Engineer: The target is a HicA family toxin from a type II toxin-antitoxin system of Neptunevirus. The site is a loop, along with nearby strand and helix residues and the end of the chain. The binder is a nanobody, numbered sequentially rather than by an antibody scheme.

Target sequence: MSRSTRPLKMKEAMQLILQNGASVTPGGKHLKVTHPLHERVFTLPRGGSNKRPTLSPGMSSELVKYLRQCKELAAV

Starting nanobody: QLQLVESGGGLVQAGGSLRLSCTASGSTRVMGWFRQGPGKEREFVAVINTKRGDTSYVDSVKGRFTISRDNAKNTLYLQMNSLKSEDTAVYYCAAVLRSDTRIWYWGKGTRVTVSS

How do the two meet?

Analyst: Every structure and binding effect here is computed, and none is measured. Binder residues V30, V47 and W104 lie against the target's L37, while N49, R52, D54 and S56 supply hydrogen bonds, mostly to target backbone. Changes are always in the binder, and each candidate is compared with the parent, the best design so far.

Engineer: What does D54V/W104H do?

Analyst: It is expected to reduce affinity. Valine cannot reproduce D54's hydrogen bond to target T34, and histidine offers less nonpolar surface than tryptophan to target L37 and V76. Either could matter, but the candidate has no reliable bound structure to inspect.

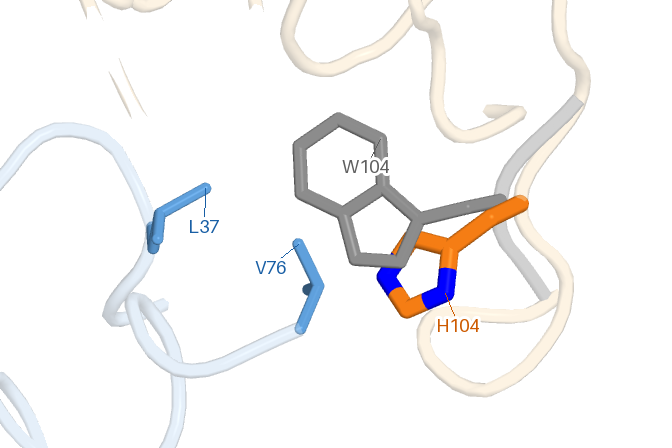
W104H overlaid on the parent's pose near target L37 and V76, with the old side chain gray, the new one orange and target residues blue. These views use one predicted model apiece and draw its polar contacts as dashes; some don't hold up in repeat predictions, and the text doesn't count them.

Engineer: And D54T alone?

Analyst: Predicted affinity is lower. D54 rests against target T34 and P36 as well as bonding to T34. The new geometry is uncertain, but threonine's shorter reach and lack of charge may make it a poor substitute for a carboxylate.

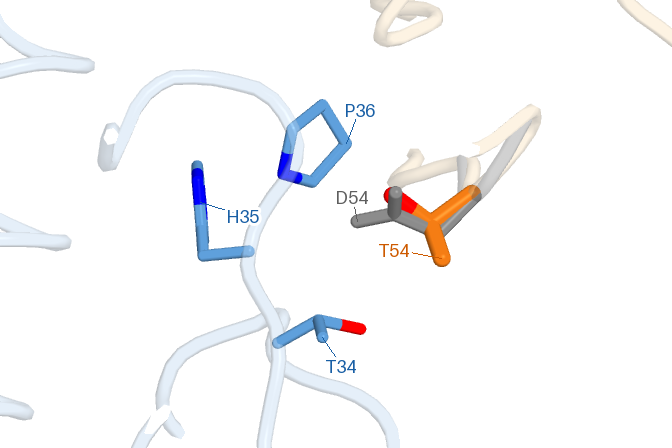
D54T overlaid on the parent's pose beside target T34, H35 and P36.

Engineer: How about V47K/S56L?

Analyst: That pair is predicted to diminish binding. V47 covers target P36 and L37, a nonpolar patch that probably suits a charged lysine badly. Leucine also lacks the hydroxyl with which S56 can bond to the backbone of target G21. No dependable pose shows which matters more.

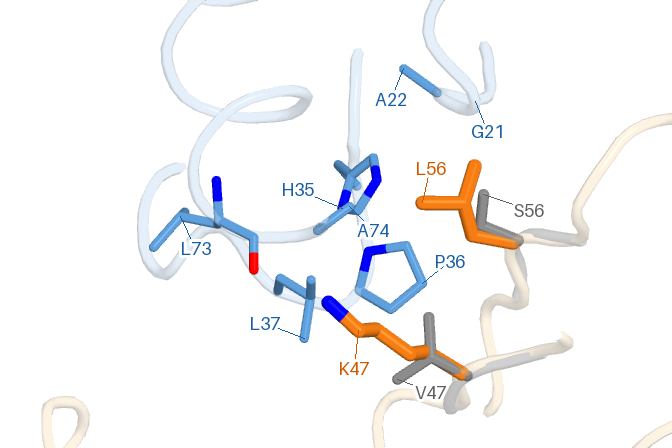
V47K/S56L overlaid on the parent's pose, with target residues including G21, P36 and L37.

Engineer: What happens with V47I/R52L?

Analyst: Expected affinity falls. Isoleucine keeps position 47 nonpolar, whereas leucine removes the group with which R52 can bond to the backbone of target H35 and H38. That looks the likelier cause, though the changes come together and the candidate's placement is unresolved.

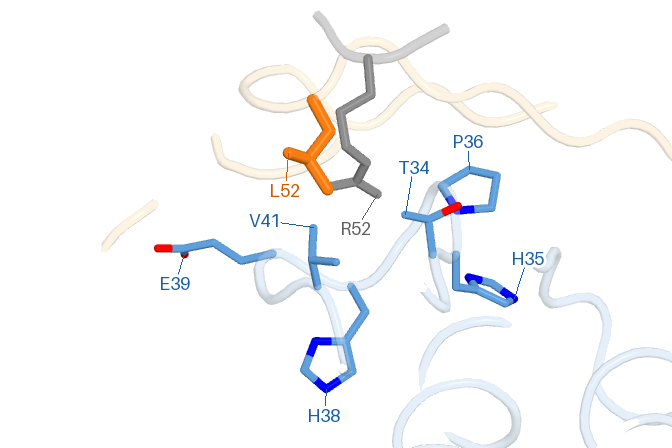
R52L beside the target stretch that includes T34, H35 and H38.

Engineer: And V30A/S56Y?

Analyst: This candidate has lower predicted affinity. Alanine trims a side chain that touches target L37, while tyrosine puts a large ring where serine fits against target G21 and P36. Without a trustworthy complex, neither can be singled out.

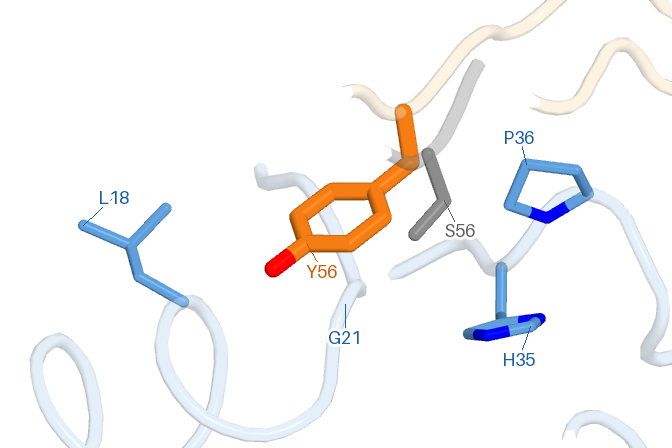
S56Y with target L18, G21, H35 and P36.

Engineer: What about V47D/R52S?

Analyst: Together they are expected to reduce affinity. The binding mode is unclear, but aspartate would bring charge against target P36 and L37, and serine is probably too short to reach the backbone that R52 holds.

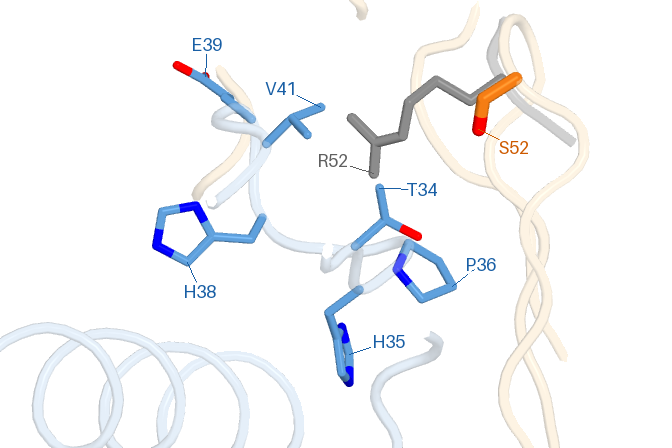
R52S overlaid on the parent's pose, with target residues including T34, H35 and H38.

Engineer: How does S99P/D100N fare?

Analyst: It is predicted to boost binding and becomes the parent. Neither old residue engages the target consistently. Now both P99 and N100 lie against target E39, and N100 bonds to E39's backbone and forms a backbone-to-backbone hydrogen bond with target L37. Proline may steady the binder loop, and removing a negative charge near E39 may ease repulsion, but their shares cannot be separated.

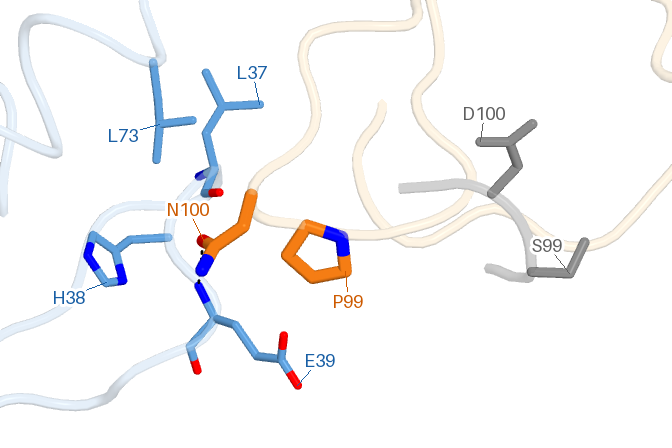
S99P/D100N with target L37, H38, E39 and L73, the old binder overlaid on the new pose.

Engineer: On that parent, what does V47I/S56N do?

Analyst: Predicted affinity drops. I47 reaches target L37 as well as P36, and N56 keeps the bond to target G21. Elsewhere, though, binder F34 leaves target V76, and N100 loses its L37 bond and its packing against E39. The larger side chains may shift the whole fit.

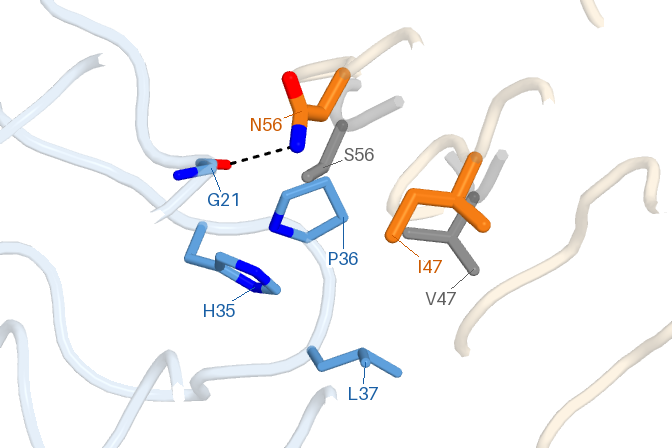
V47I/S56N with target G21, H35, P36 and L37.

Engineer: And D54T/S56Y?

Analyst: That is expected to reduce affinity sharply. In the parent, D54 bonds to target T34 and the H35 backbone, and S56 to the target's G21 backbone. Both sets of bonds are presumably at risk, although the candidate cannot be placed with confidence.

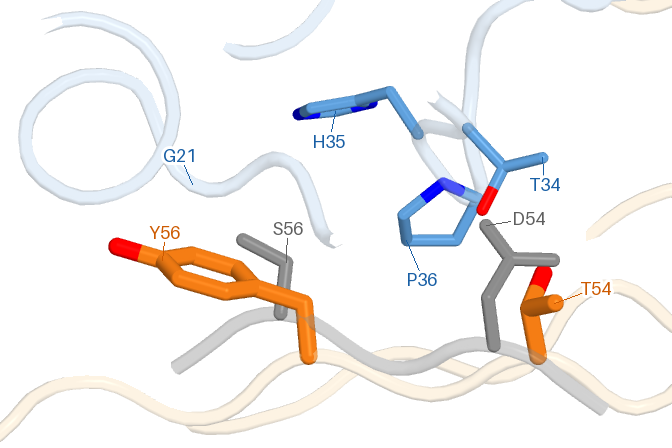
D54T/S56Y with target G21, T34, H35 and P36.

Engineer: What about S56Y by itself?

Analyst: Predicted affinity is far lower, so this change needs no partner to do harm. Serine nestles against target H35 and P36 while bonding to G21. No reliable structure emerges, but a plausible reading is that the ring has no room.

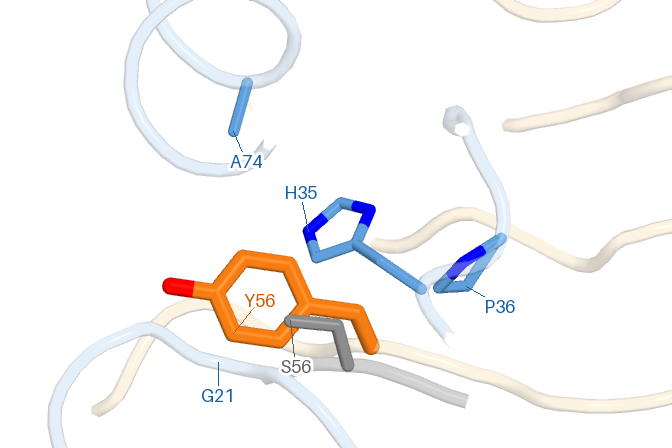
S56Y with target G21, H35, P36 and A74.

Engineer: What does R52T do?

Analyst: It is predicted to diminish binding. R52 lies along target T34 and bonds to the backbone of H35, H38 and E39. Threonine makes no lasting contact, and binder D54 also stops packing against T34. Arginine's length and multiple hydrogen-bond donors appear to suit this loop.

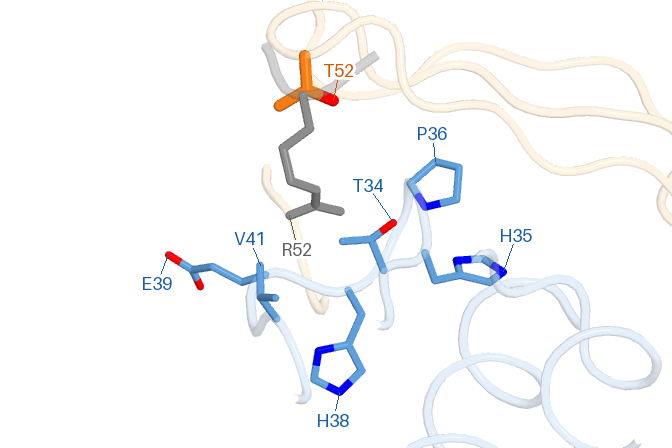
R52T with target residues including T34, H35, H38 and E39.

Engineer: How about V30M/N100Y?

Analyst: Expected affinity falls steeply. V30 sits against target P36 and L37, and N100 holds the backbone at L37 and E39. Enlarging both could crowd the loop, but the pose is too uncertain to confirm that or blame either one.

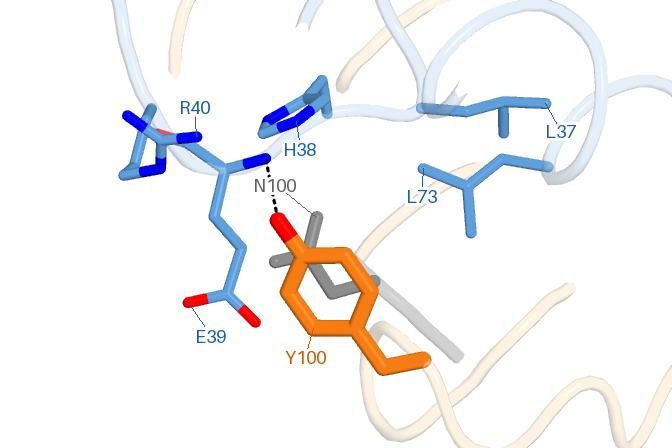
N100Y with target L37, H38, E39, R40 and L73.

Engineer: And D54G?

Analyst: This is predicted to diminish binding greatly. Glycine removes the side chain that meets target T34, H35 and P36, and it may loosen the binder's loop too. That is inferred from the parent, since the candidate has no convincing bound arrangement.

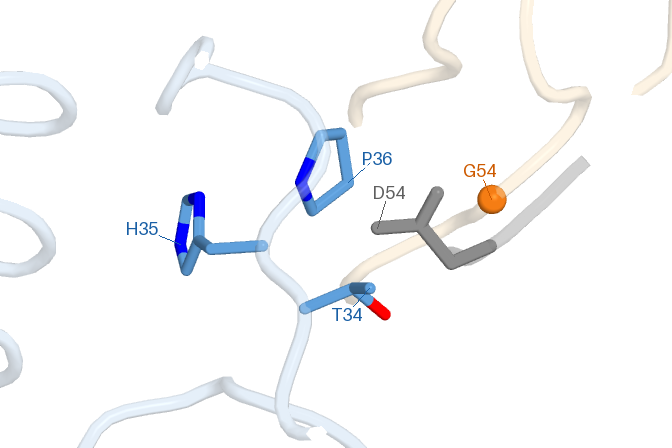
D54G with target T34, H35 and P36.

Engineer: What happens with D54N/T55Y?

Analyst: Predicted affinity is lower. N54 retains the bond to target T34 and the contact with P36, but loses the H35 backbone bond and the packing against T34. Position 55 only grazes the target in either form. The pattern suggests that an amide only partly replaces the carboxylate, though tyrosine may contribute.

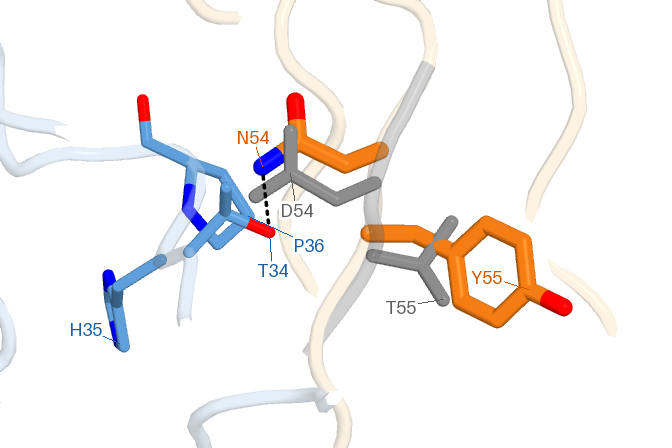
D54N/T55Y with target T34, H35 and P36.

Engineer: What about R29Y/N100M?

Analyst: The pair is expected to enhance affinity, and both changes carry forward. M100 keeps the backbone-to-backbone bond with target L37, which needs no particular side chain. It gives up the bond to E39 but lies against target H38, E39 and L73, so a flexible nonpolar chain may fill this space well. R29 has no stable contact in the parent and Y29 merely brushes the loop, yet its share remains unknown.

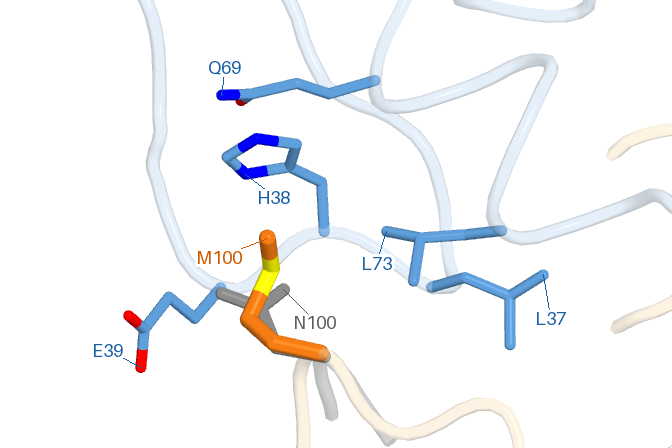
N100M with target L37, H38, E39, Q69 and L73.

Engineer: How does R52Y fare from there?

Analyst: Predicted affinity is much lower. The bonds to the backbone of target H35 and H38 disappear, tyrosine finds no steady replacement contact, and binder D54 loses its bond to target T34. Bulk alone apparently cannot do arginine's job.

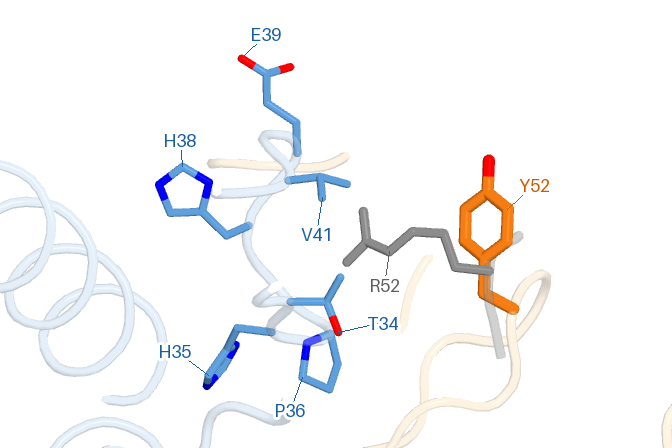
R52Y with target residues including T34, H35 and H38.

Engineer: And R102M?

Analyst: It is expected to reduce affinity substantially. R102 bonds to the backbone of target E72 and A75, whereas methionine only rests against L73. Exposed carbonyls at the end of a helix often favor a positive donor, which may explain the loss.

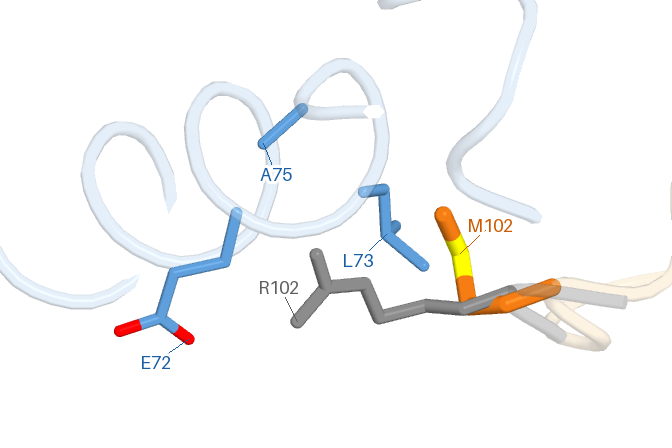
R102M with target E72, L73 and A75.

Engineer: What does V30A do alone?

Analyst: Predicted affinity is higher, making this the parent. Alanine only skims target P36 and L37, but binder Y29 and V47 now settle against L37, while binder W106 leaves target V76. The smaller residue may let its neighbors close in. This also points to tyrosine as the problem in V30A/S56Y, although that candidate has a different parent.

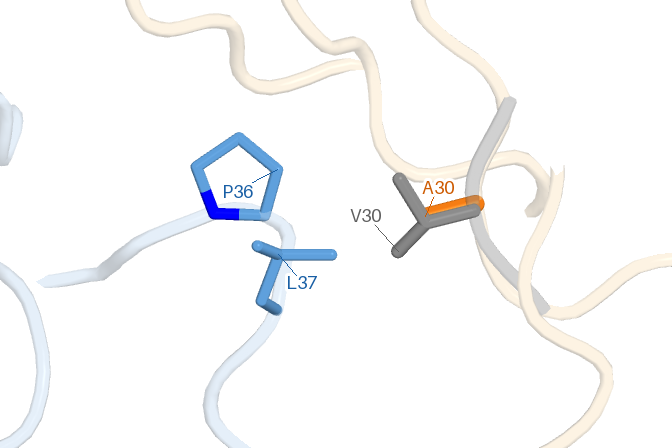
V30A with target P36 and L37.

Engineer: How about T101L?

Analyst: That change is predicted to diminish binding. Both residues scarcely reach target L73, and binder R102 even gains a bond to the backbone of target E72. The contacts do not explain this result.

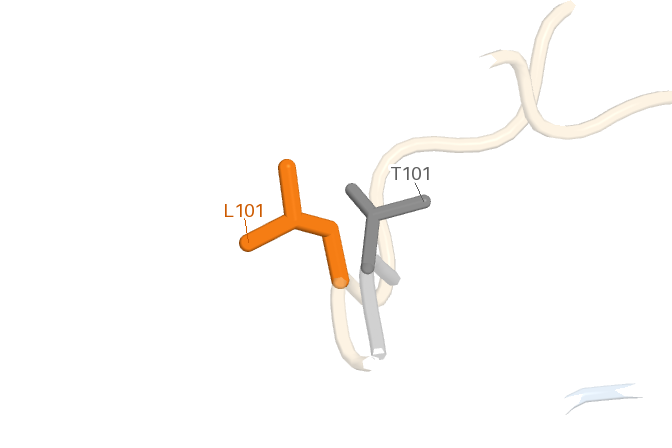
T101L, with no target residue near enough to be drawn.

Engineer: Which design comes out best overall?

Analyst: The one carrying R29Y/V30A/S99P/D100M relative to the start. Its predicted affinity is far higher than the starting nanobody's, and its interface is modelled with confidence.

Final sequence: QLQLVESGGGLVQAGGSLRLSCTASGSTYAMGWFRQGPGKEREFVAVINTKRGDTSYVDSVKGRFTISRDNAKNTLYLQMNSLKSEDTAVYYCAAVLRPMTRIWYWGKGTRVTVSS

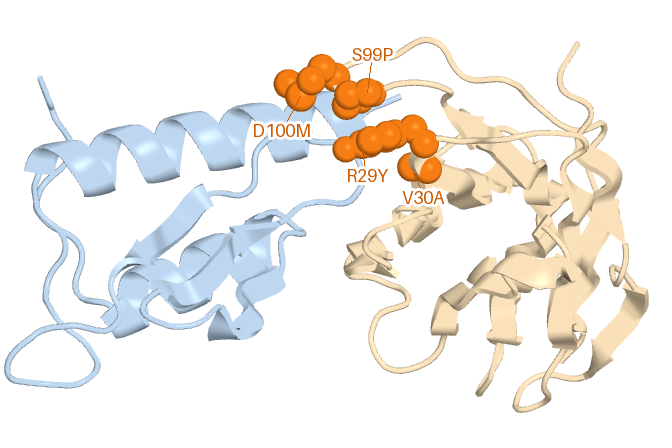
The whole final complex, with the target pale blue, the binder pale orange and the side chains that differ from the start as orange spheres.

Engineer: What does this target want from a binder?

Analyst: The predictions favor a grip on the target's T34 to E39 stretch that combines hydrogen bonds with nonpolar packing. On the binder's polar side, that means a long donor at R52, a carboxylate at D54 and a small hydroxyl at S56. N49 also bonds to the backbone of target P36, though no candidate varies it.

For packing, they favor binder Y29, V47 and W104 around target L37, with a small residue at 30, and P99 and M100 against target E39, with M100 extending to L73. Apart from A30, these preferences rest on paired changes. Arginine is favored over methionine at 102, although in the final model it simply lies against target L73, so its backbone bonds may not be the whole reason.

The predictions argue against a large ring at 56, leucine at 101, and giving up R52 or D54. Less certainly, they also disfavor charge at 47 and enlarging 30 and 100 together.